Antibody replacements against an aspartyl/asparaginyl beta-hydroxylase

The target is the aspartyl/asparaginyl beta-hydroxylase of Sphingorhabdus sp. SMR4y, possibly a single domain of it: MSYDTRAWFIWKDLLMPIMDHATRQYGYRERAYPKSMFARLAAGKVIEPHCDGAGSHLLTHKIHIPLATTPDATFQVAGETFHLPAGHAFEVNNIVEHGAFNRGQTDRIHFIFEMYDASQLSSQAA

The starting antibody Fv, numbered sequentially along its heavy (H:) and light (L:) chains, is: VH: QVQLQESGAELVRPGASVKLSCKASGYIIIIQFVNWVKQRPGQGLEWIGNILAIIGSINYNQKFKDKATLTVDKSSNTAYIQLSSPTSEDSAVYYCTRRSDTTDYWGQGTTLTVSA VL: DIQLTQSPALMSASPGEKVTMTCSASSSLKNIYWYQQKPRSSPKPWIYLTSKLASGVPARFSGSGSGTSYSLTISSMEAEDAATYYCQQIYNNTATFGGGTKLELK

Structure prediction before any mutation:
Amino acid sequence: MSYDTRAWFIWKDLLMPIMDHATRQYGYRERAYPKSMFARLAAGKVIEPHCDGAGSHLLTHKIHIPLATTPDATFQVAGETFHLPAGHAFEVNNIVEHGAFNRGQTDRIHFIFEMYDASQLSSQAA
Amino acid sequence: QVQLQESGAELVRPGASVKLSCKASGYIIIIQFVNWVKQRPGQGLEWIGNILAIIGSINYNQKFKDKATLTVDKSSNTAYIQLSSPTSEDSAVYYCTRRSDTTDYWGQGTTLTVSA
Amino acid sequence: DIQLTQSPALMSASPGEKVTMTCSASSSLKNIYWYQQKPRSSPKPWIYLTSKLASGVPARFSGSGSGTSYSLTISSMEAEDAATYYCQQIYNNTATFGGGTKLELK
Repeated sequence: MSYDTRAWFIWKDLLMPIMDHATRQYGYRERAYPKSMFARLAAGKVIEPHCDGAGSHLLTHKIHIPLATTPDATFQVAGETFHLPAGHAFEVNNIVEHGAFNRGQTDRIHFIFEMYDASQLSSQAA
Repeated sequence: QVQLQESGAELVRPGASVKLSCKASGYIIIIQFVNWVKQRPGQGLEWIGNILAIIGSINYNQKFKDKATLTVDKSSNTAYIQLSSPTSEDSAVYYCTRRSDTTDYWGQGTTLTVSA
Repeated sequence: DIQLTQSPALMSASPGEKVTMTCSASSSLKNIYWYQQKPRSSPKPWIYLTSKLASGVPARFSGSGSGTSYSLTISSMEAEDAATYYCQQIYNNTATFGGGTKLELK
């Protein structure tokens, strides 16, 4: 869990319903959300292209819900550039080289969380 | 479908605090900025401020910083603007809007009249 | 803070005329937005990101500009285009409107 203790009540009552709704289409029987954060990319700022670390990140979906954005805020993933519109949820491939660019004049704010199928982590007799 | 339904017209005496509402349907109000805009009769649009409730971000036009207070009630999916110590200068139509990166949704406006 | 100055404040055009109105910014901007407002109605999004038409906006409308100078153009005036047009900028989670251009049918 990547949020502080005052965030627990926000997480339970506010963020979990949003994450559950955004990930329903995956069809997993049991979903877990090991990390969540709010990320601000200030106007004119860049997150240089990079690869995320290996390990448990390879087993999880990384989901962005843009809260405030403009089409001048873009992602680059494996050389392809695109914009993530506000009010929708998007899986972003963090295994390949990726970066973010805010060439606009207002902050870009995303809710970002990780999700995995928790039903596959237990070795249970079926 | 996204809709913003504002409260009905208000007539208030000077100095009596007033709270106008903007109920959202078709989306979760706390995950997008709600903006408030003032328009006096026969005059242009003035941006008052906005609120993104999920992260506690509240921004005001400096002109309105001591006049307006923006809040959101998650359980009713409703945004509010409270105007302190209203004067005749506060008589106007007040709009709430939800800004998207490709579209805006506007409420119908609430007419506030502050009696002399 | 960024100020927007719209010119002219008031203008008239006959059906079929080309109409151009301007929005000048006190500082360089990346984009601006335009709204159309008719009497007794809320403003309607009209042009976003300087040049992109909002849904339902007739193709006779266009927007252009960069830096501190932006314009809205109607290639051929129609009676329904009579309205007040506002430009808007958004910077650092705040916004500013221009003073408006009232366009009347001559």

All structures and binding changes here are computed predictions, not measurements.

What does H:p.Ser57Glu do in CDR-H2?

Result: Computed binding goes up, and this mutant becomes the template. H:Ser57 has no steady contact, whereas glutamate forms a salt bridge with Arg40 on a target strand. The added reach and complementary charge probably explain the gain. Elsewhere, H:Ile31 picks up target Leu67, and L:Asn93 loses a backbone hydrogen bond to target Thr106.

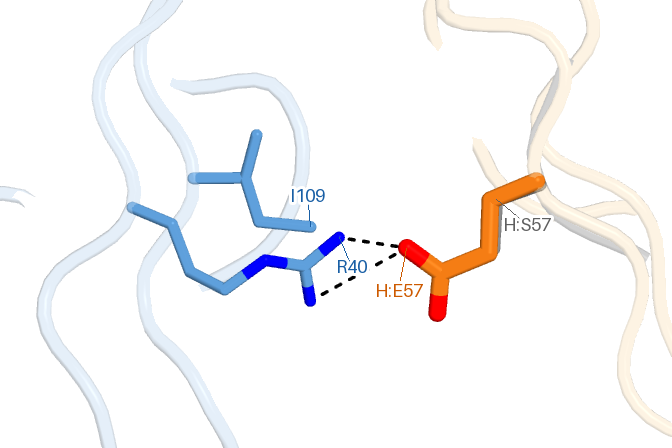
H:p.Ser57Glu beside target Arg40 and Ile109, with the old side chain gray, the new one orange and target residues blue. Each close-up shows one of several predicted models, with close polar atoms joined by dashes; the description keeps to bonds found in a majority of the models.

How does the template respond to H:p.Ile55Phe in CDR-H2 with H:p.Thr102Trp in CDR-H3?

Result: The mutant ranks far worse and is dropped. In the template, H:Ile55 rests against target Phe38 and Ile109, while H:Thr102 only grazes target Pro71. The mutant cannot be placed reliably on the target. The aromatic rings may be too bulky, but their effects cannot be separated.

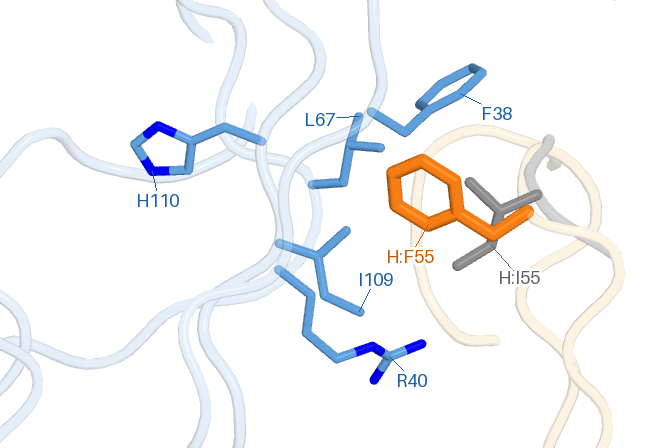
H:p.Ile55Phe overlaid on the template's pose, near target Phe38, Arg40, Leu67 and Ile109.

What follows from H:p.Ile31Val in CDR-H1 together with H:p.Glu57Asp?

Result: Computed binding falls steeply, so the template stays. Each side chain loses one carbon. H:Ile31 packs against target Leu67, but valine merely brushes it and Ile18. Aspartate keeps the salt bridge to target Arg40. Looser packing or a less comfortable bridge could contribute, though the contacts hardly account for so large a fall.

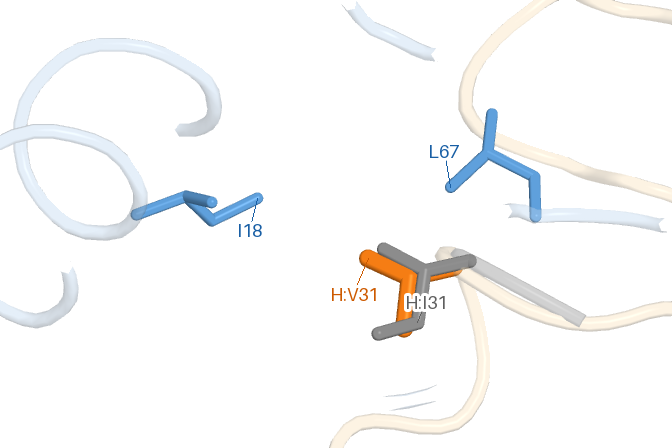
H:p.Ile31Val with target Ile18 and Leu67.

What is the effect of L:p.Leu49Arg in CDR-L2?

Result: The ranking is essentially unchanged, and the replacement is not kept. Arginine preserves leucine's packing on target Pro71 and adds a salt bridge to Asp72 in the same loop, while H:Ile54 gains contact with target Leu14. Perhaps the new bridge only repays the cost of taking the charges out of water.

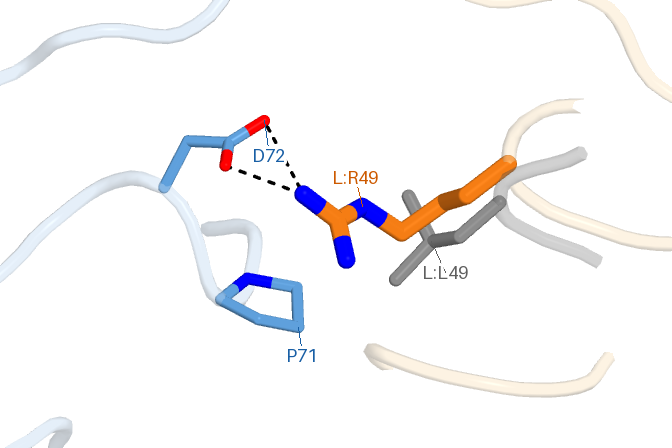
L:p.Leu49Arg beside target Pro71 and Asp72.

How does H:p.Ile55Arg fare alongside L:p.Tyr91Trp in CDR-L3?

Result: The pair is computed to be strongly unfavorable and is discarded. The template has H:Ile55 on target Phe38 and Ile109, and L:Tyr91 on target Gln105; the mutant has no dependable binding arrangement. Arginine brings charge to a hydrophobic patch near target Arg40, and tryptophan needs more room than tyrosine. Either could be responsible.

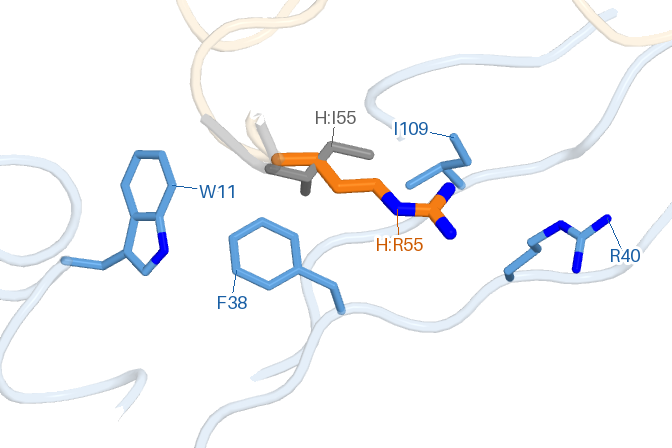
H:p.Ile55Arg among target Trp11, Phe38, Arg40 and Ile109.

What happens with H:p.Ile54Ser in CDR-H2?

Result: This mutant is predicted to bind much more weakly, and the template stands. H:Ile54 lies against Leu15 of a target helix and Phe38 of a strand. With serine, the model no longer settles on a docked position. A small polar side chain presumably cannot cover this greasy surface, which suggests that H:Ile54 is an anchor.

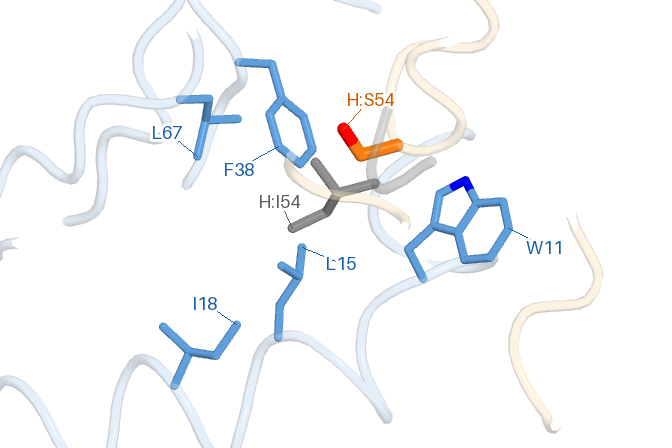
H:p.Ile54Ser with target Trp11, Leu15, Ile18, Phe38 and Leu67.

Where does H:p.Ile31Ser with L:p.Ile90Thr in CDR-L3 leave the design?

Result: It ranks worse, and neither replacement is kept. H:Ser31 scarcely reaches target Leu67, on which isoleucine packs. L:Thr90 retains the backbone hydrogen bond to target Gln105 but gives up isoleucine's packing on Thr106. Lost nonpolar contact is a plausible cause at either site.

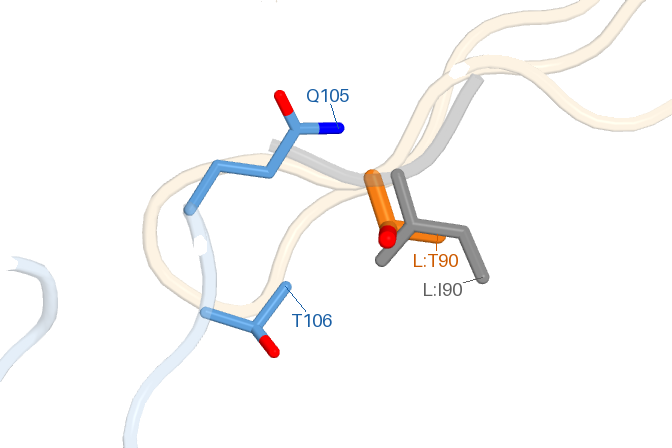
L:p.Ile90Thr next to target Gln105 and Thr106.

What comes of L:p.Asn92Ser and L:p.Asn93Thr, neighbors in CDR-L3?

Result: The mutant is predicted to bind more tightly and becomes the new template. L:Asn92 makes a backbone-to-backbone hydrogen bond with target Gln105. Serine keeps it, adds another with target Asp107, and also hydrogen-bonds to Asp107 through the side chain. L:Thr93 packs on Asp107, where asparagine only skims Arg40, Thr106 and Asp107.

In the heavy chain, H:Phe33 gains target Ile109 and H:Ile54 gains target Leu67. The compact hydroxyl side chains may let the two loops sit closer, although the credit belongs to the pair.

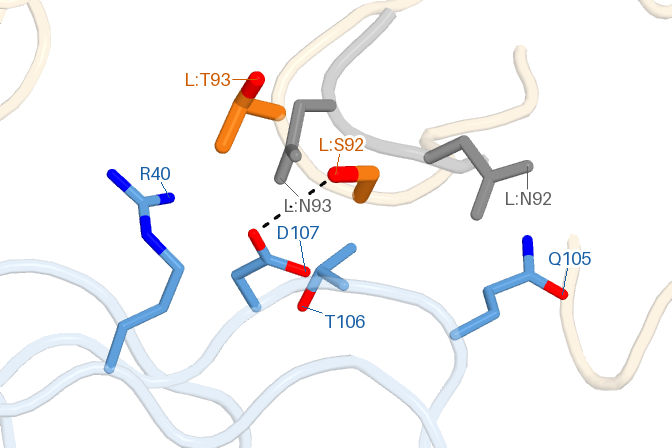
L:p.Asn92Ser and L:p.Asn93Thr with target Arg40, Gln105, Thr106 and Asp107.

What does H:p.Ser100Asp do in CDR-H3?

Result: Computed binding holds about level, so serine stays. Serine makes glancing contact with target Thr69, and aspartate does likewise with Thr69 and Ala86. The new charge finds no partner, and the position seems peripheral.

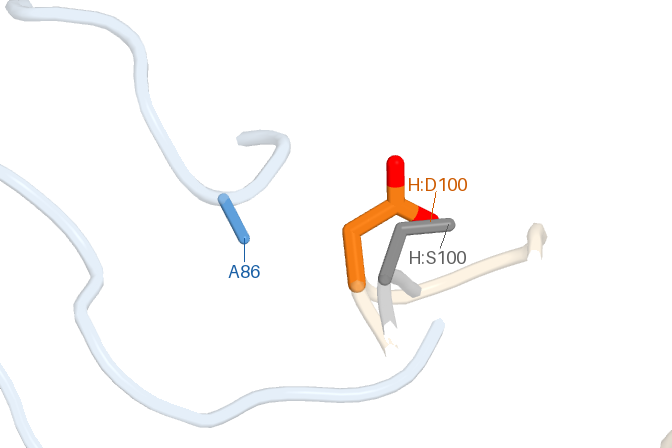
H:p.Ser100Asp near target Ala86.

How do H:p.Leu52Val in CDR-H2 and L:p.Tyr91Lys perform together?

Result: Computed binding goes down sharply, and both are set aside. H:Leu52 covers target Leu67 and Ile109, and L:Tyr91 leans on target Gln105, but the mutant's placement is too uncertain to assign contacts. Valine may fall short of the hydrophobic patch, or lysine may be a poor substitute for the flat ring.

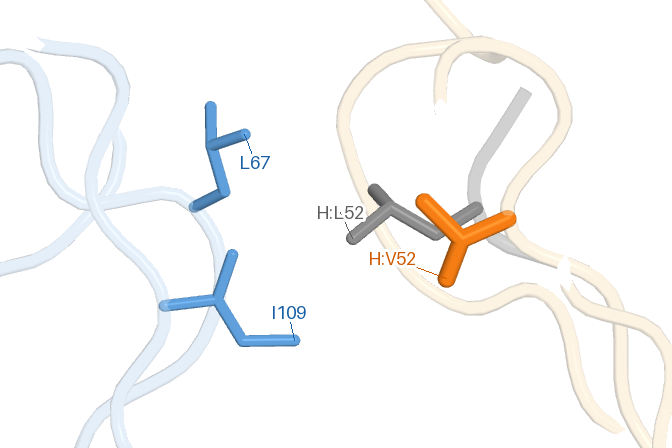
H:p.Leu52Val with target Leu67 and Ile109.

What about H:p.Asp101His in CDR-H3 combined with L:p.Ser92Gly?

Result: This combination ranks far worse and is not carried forward. H:Asp101 hydrogen-bonds to target His83 and the backbone of Ala86, and packs on Thr69 and Pro85. Histidine makes neither bond and only packs on Pro71 and Pro85. L:Gly92 keeps both backbone bonds but lacks serine's hydroxyl bond to target Asp107. L:Lys30 also loses its bond to the backbone of target Arg103. These missing hydrogen bonds probably matter, in unknown shares.

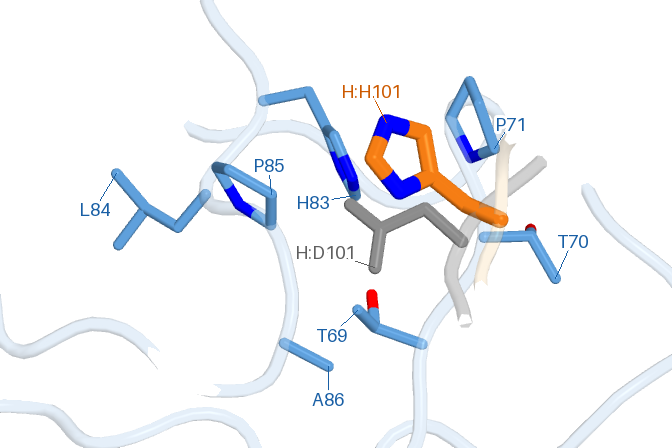
H:p.Asp101His near target Thr69, Pro71, His83, Pro85 and Ala86.

How does L:p.Ile90Leu compare with the template?

Result: The two rank about equally, and isoleucine is retained. Leucine reproduces both the backbone hydrogen bond to target Gln105 and the packing on Thr106, while H:Asp101 gains contact with target Pro71. Either branched hydrophobic shape appears to serve here.

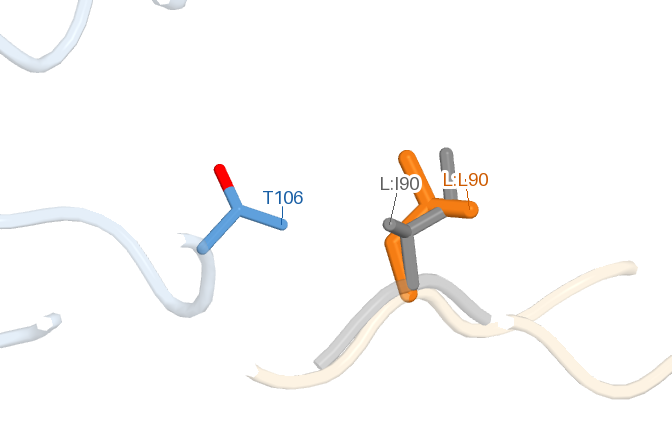
L:p.Ile90Leu beside target Thr106.

What does H:p.Ile31Leu bring when paired with H:p.Ser100Asp?

Result: Predicted binding hardly moves, and the template is unchanged. H:Leu31 keeps the packing on target Leu67 and extends it to Ile18. H:Asp100 again just grazes target Thr69, and L:Lys30 loses contact with target Gly104. Since H:p.Ser100Asp alone is neutral, leucine looks like an even trade for isoleucine.

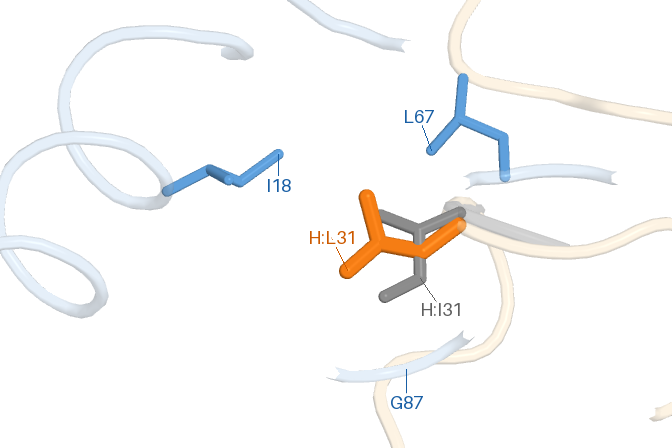
H:p.Ile31Leu with target Ile18, Leu67 and Gly87.

What is the outcome of H:p.Leu52Arg?

Result: It is computed to be highly unfavorable and is dropped. Leucine packs on target Leu67 and Ile109, whereas the arginine mutant yields no trustworthy complex. A long, charged side chain probably cannot be buried against these hydrophobic residues.

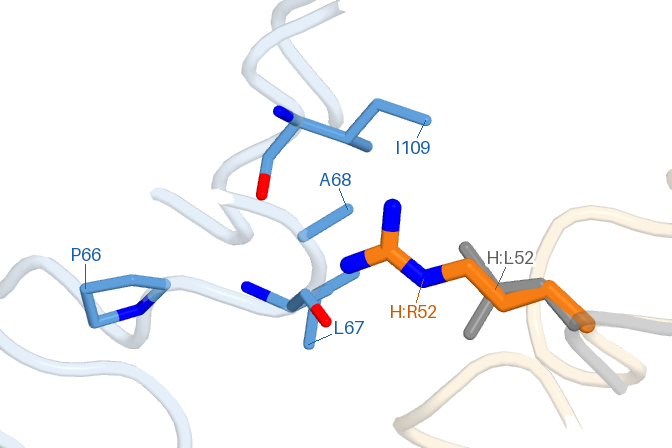
H:p.Leu52Arg overlaid on the template's pose, near target Pro66, Leu67, Ala68 and Ile109.

The best design overall carries H:p.Ser57Glu, L:p.Asn92Ser and L:p.Asn93Thr. It ranks far better than the start, with a moderately confident predicted interface: VH: QVQLQESGAELVRPGASVKLSCKASGYIIIIQFVNWVKQRPGQGLEWIGNILAIIGEINYNQKFKDKATLTVDKSSNTAYIQLSSPTSEDSAVYYCTRRSDTTDYWGQGTTLTVSA VL: DIQLTQSPALMSASPGEKVTMTCSASSSLKNIYWYQQKPRSSPKPWIYLTSKLASGVPARFSGSGSGTSYSLTISSMEAEDAATYYCQQIYSTTATFGGGTKLELK

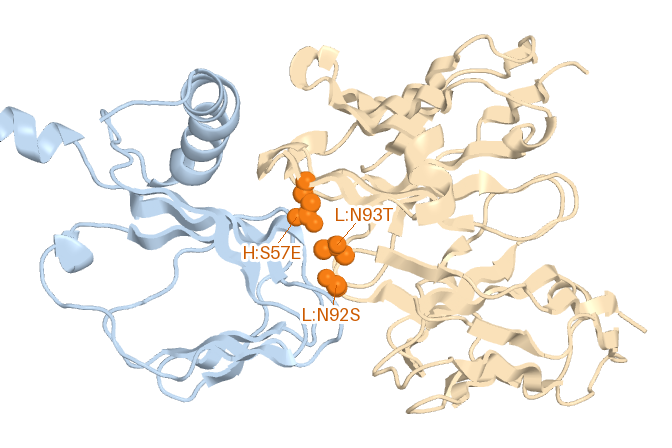
The final complex, target pale blue and binder pale orange, with side chains that differ from the start as orange spheres.

For this target, the predictions favor aliphatic side chains over the patch formed by its Leu15, Phe38, Leu67 and Ile109: H:Leu52, H:Ile54, H:Ile55, and isoleucine or leucine at H:31. Beside that patch, they favor glutamate at H:57 to pair with target Arg40. On the target loop from Gln105 to Asp107, they favor backbone hydrogen bonding from CDR-L3, with isoleucine or leucine at L:90 and the compact pair L:Ser92 and L:Thr93. H:Asp101, accepting hydrogen bonds from target His83 and Ala86, and L:Tyr91 also seem worth keeping, though both are replaced only in double mutants.

The clearest things to avoid are arginine at H:52 and serine at H:54. Paired replacements also caution against bulk or charge at H:55 and shorter side chains at H:31 or H:57. Added charge at L:49 or H:100 brings no predicted gain.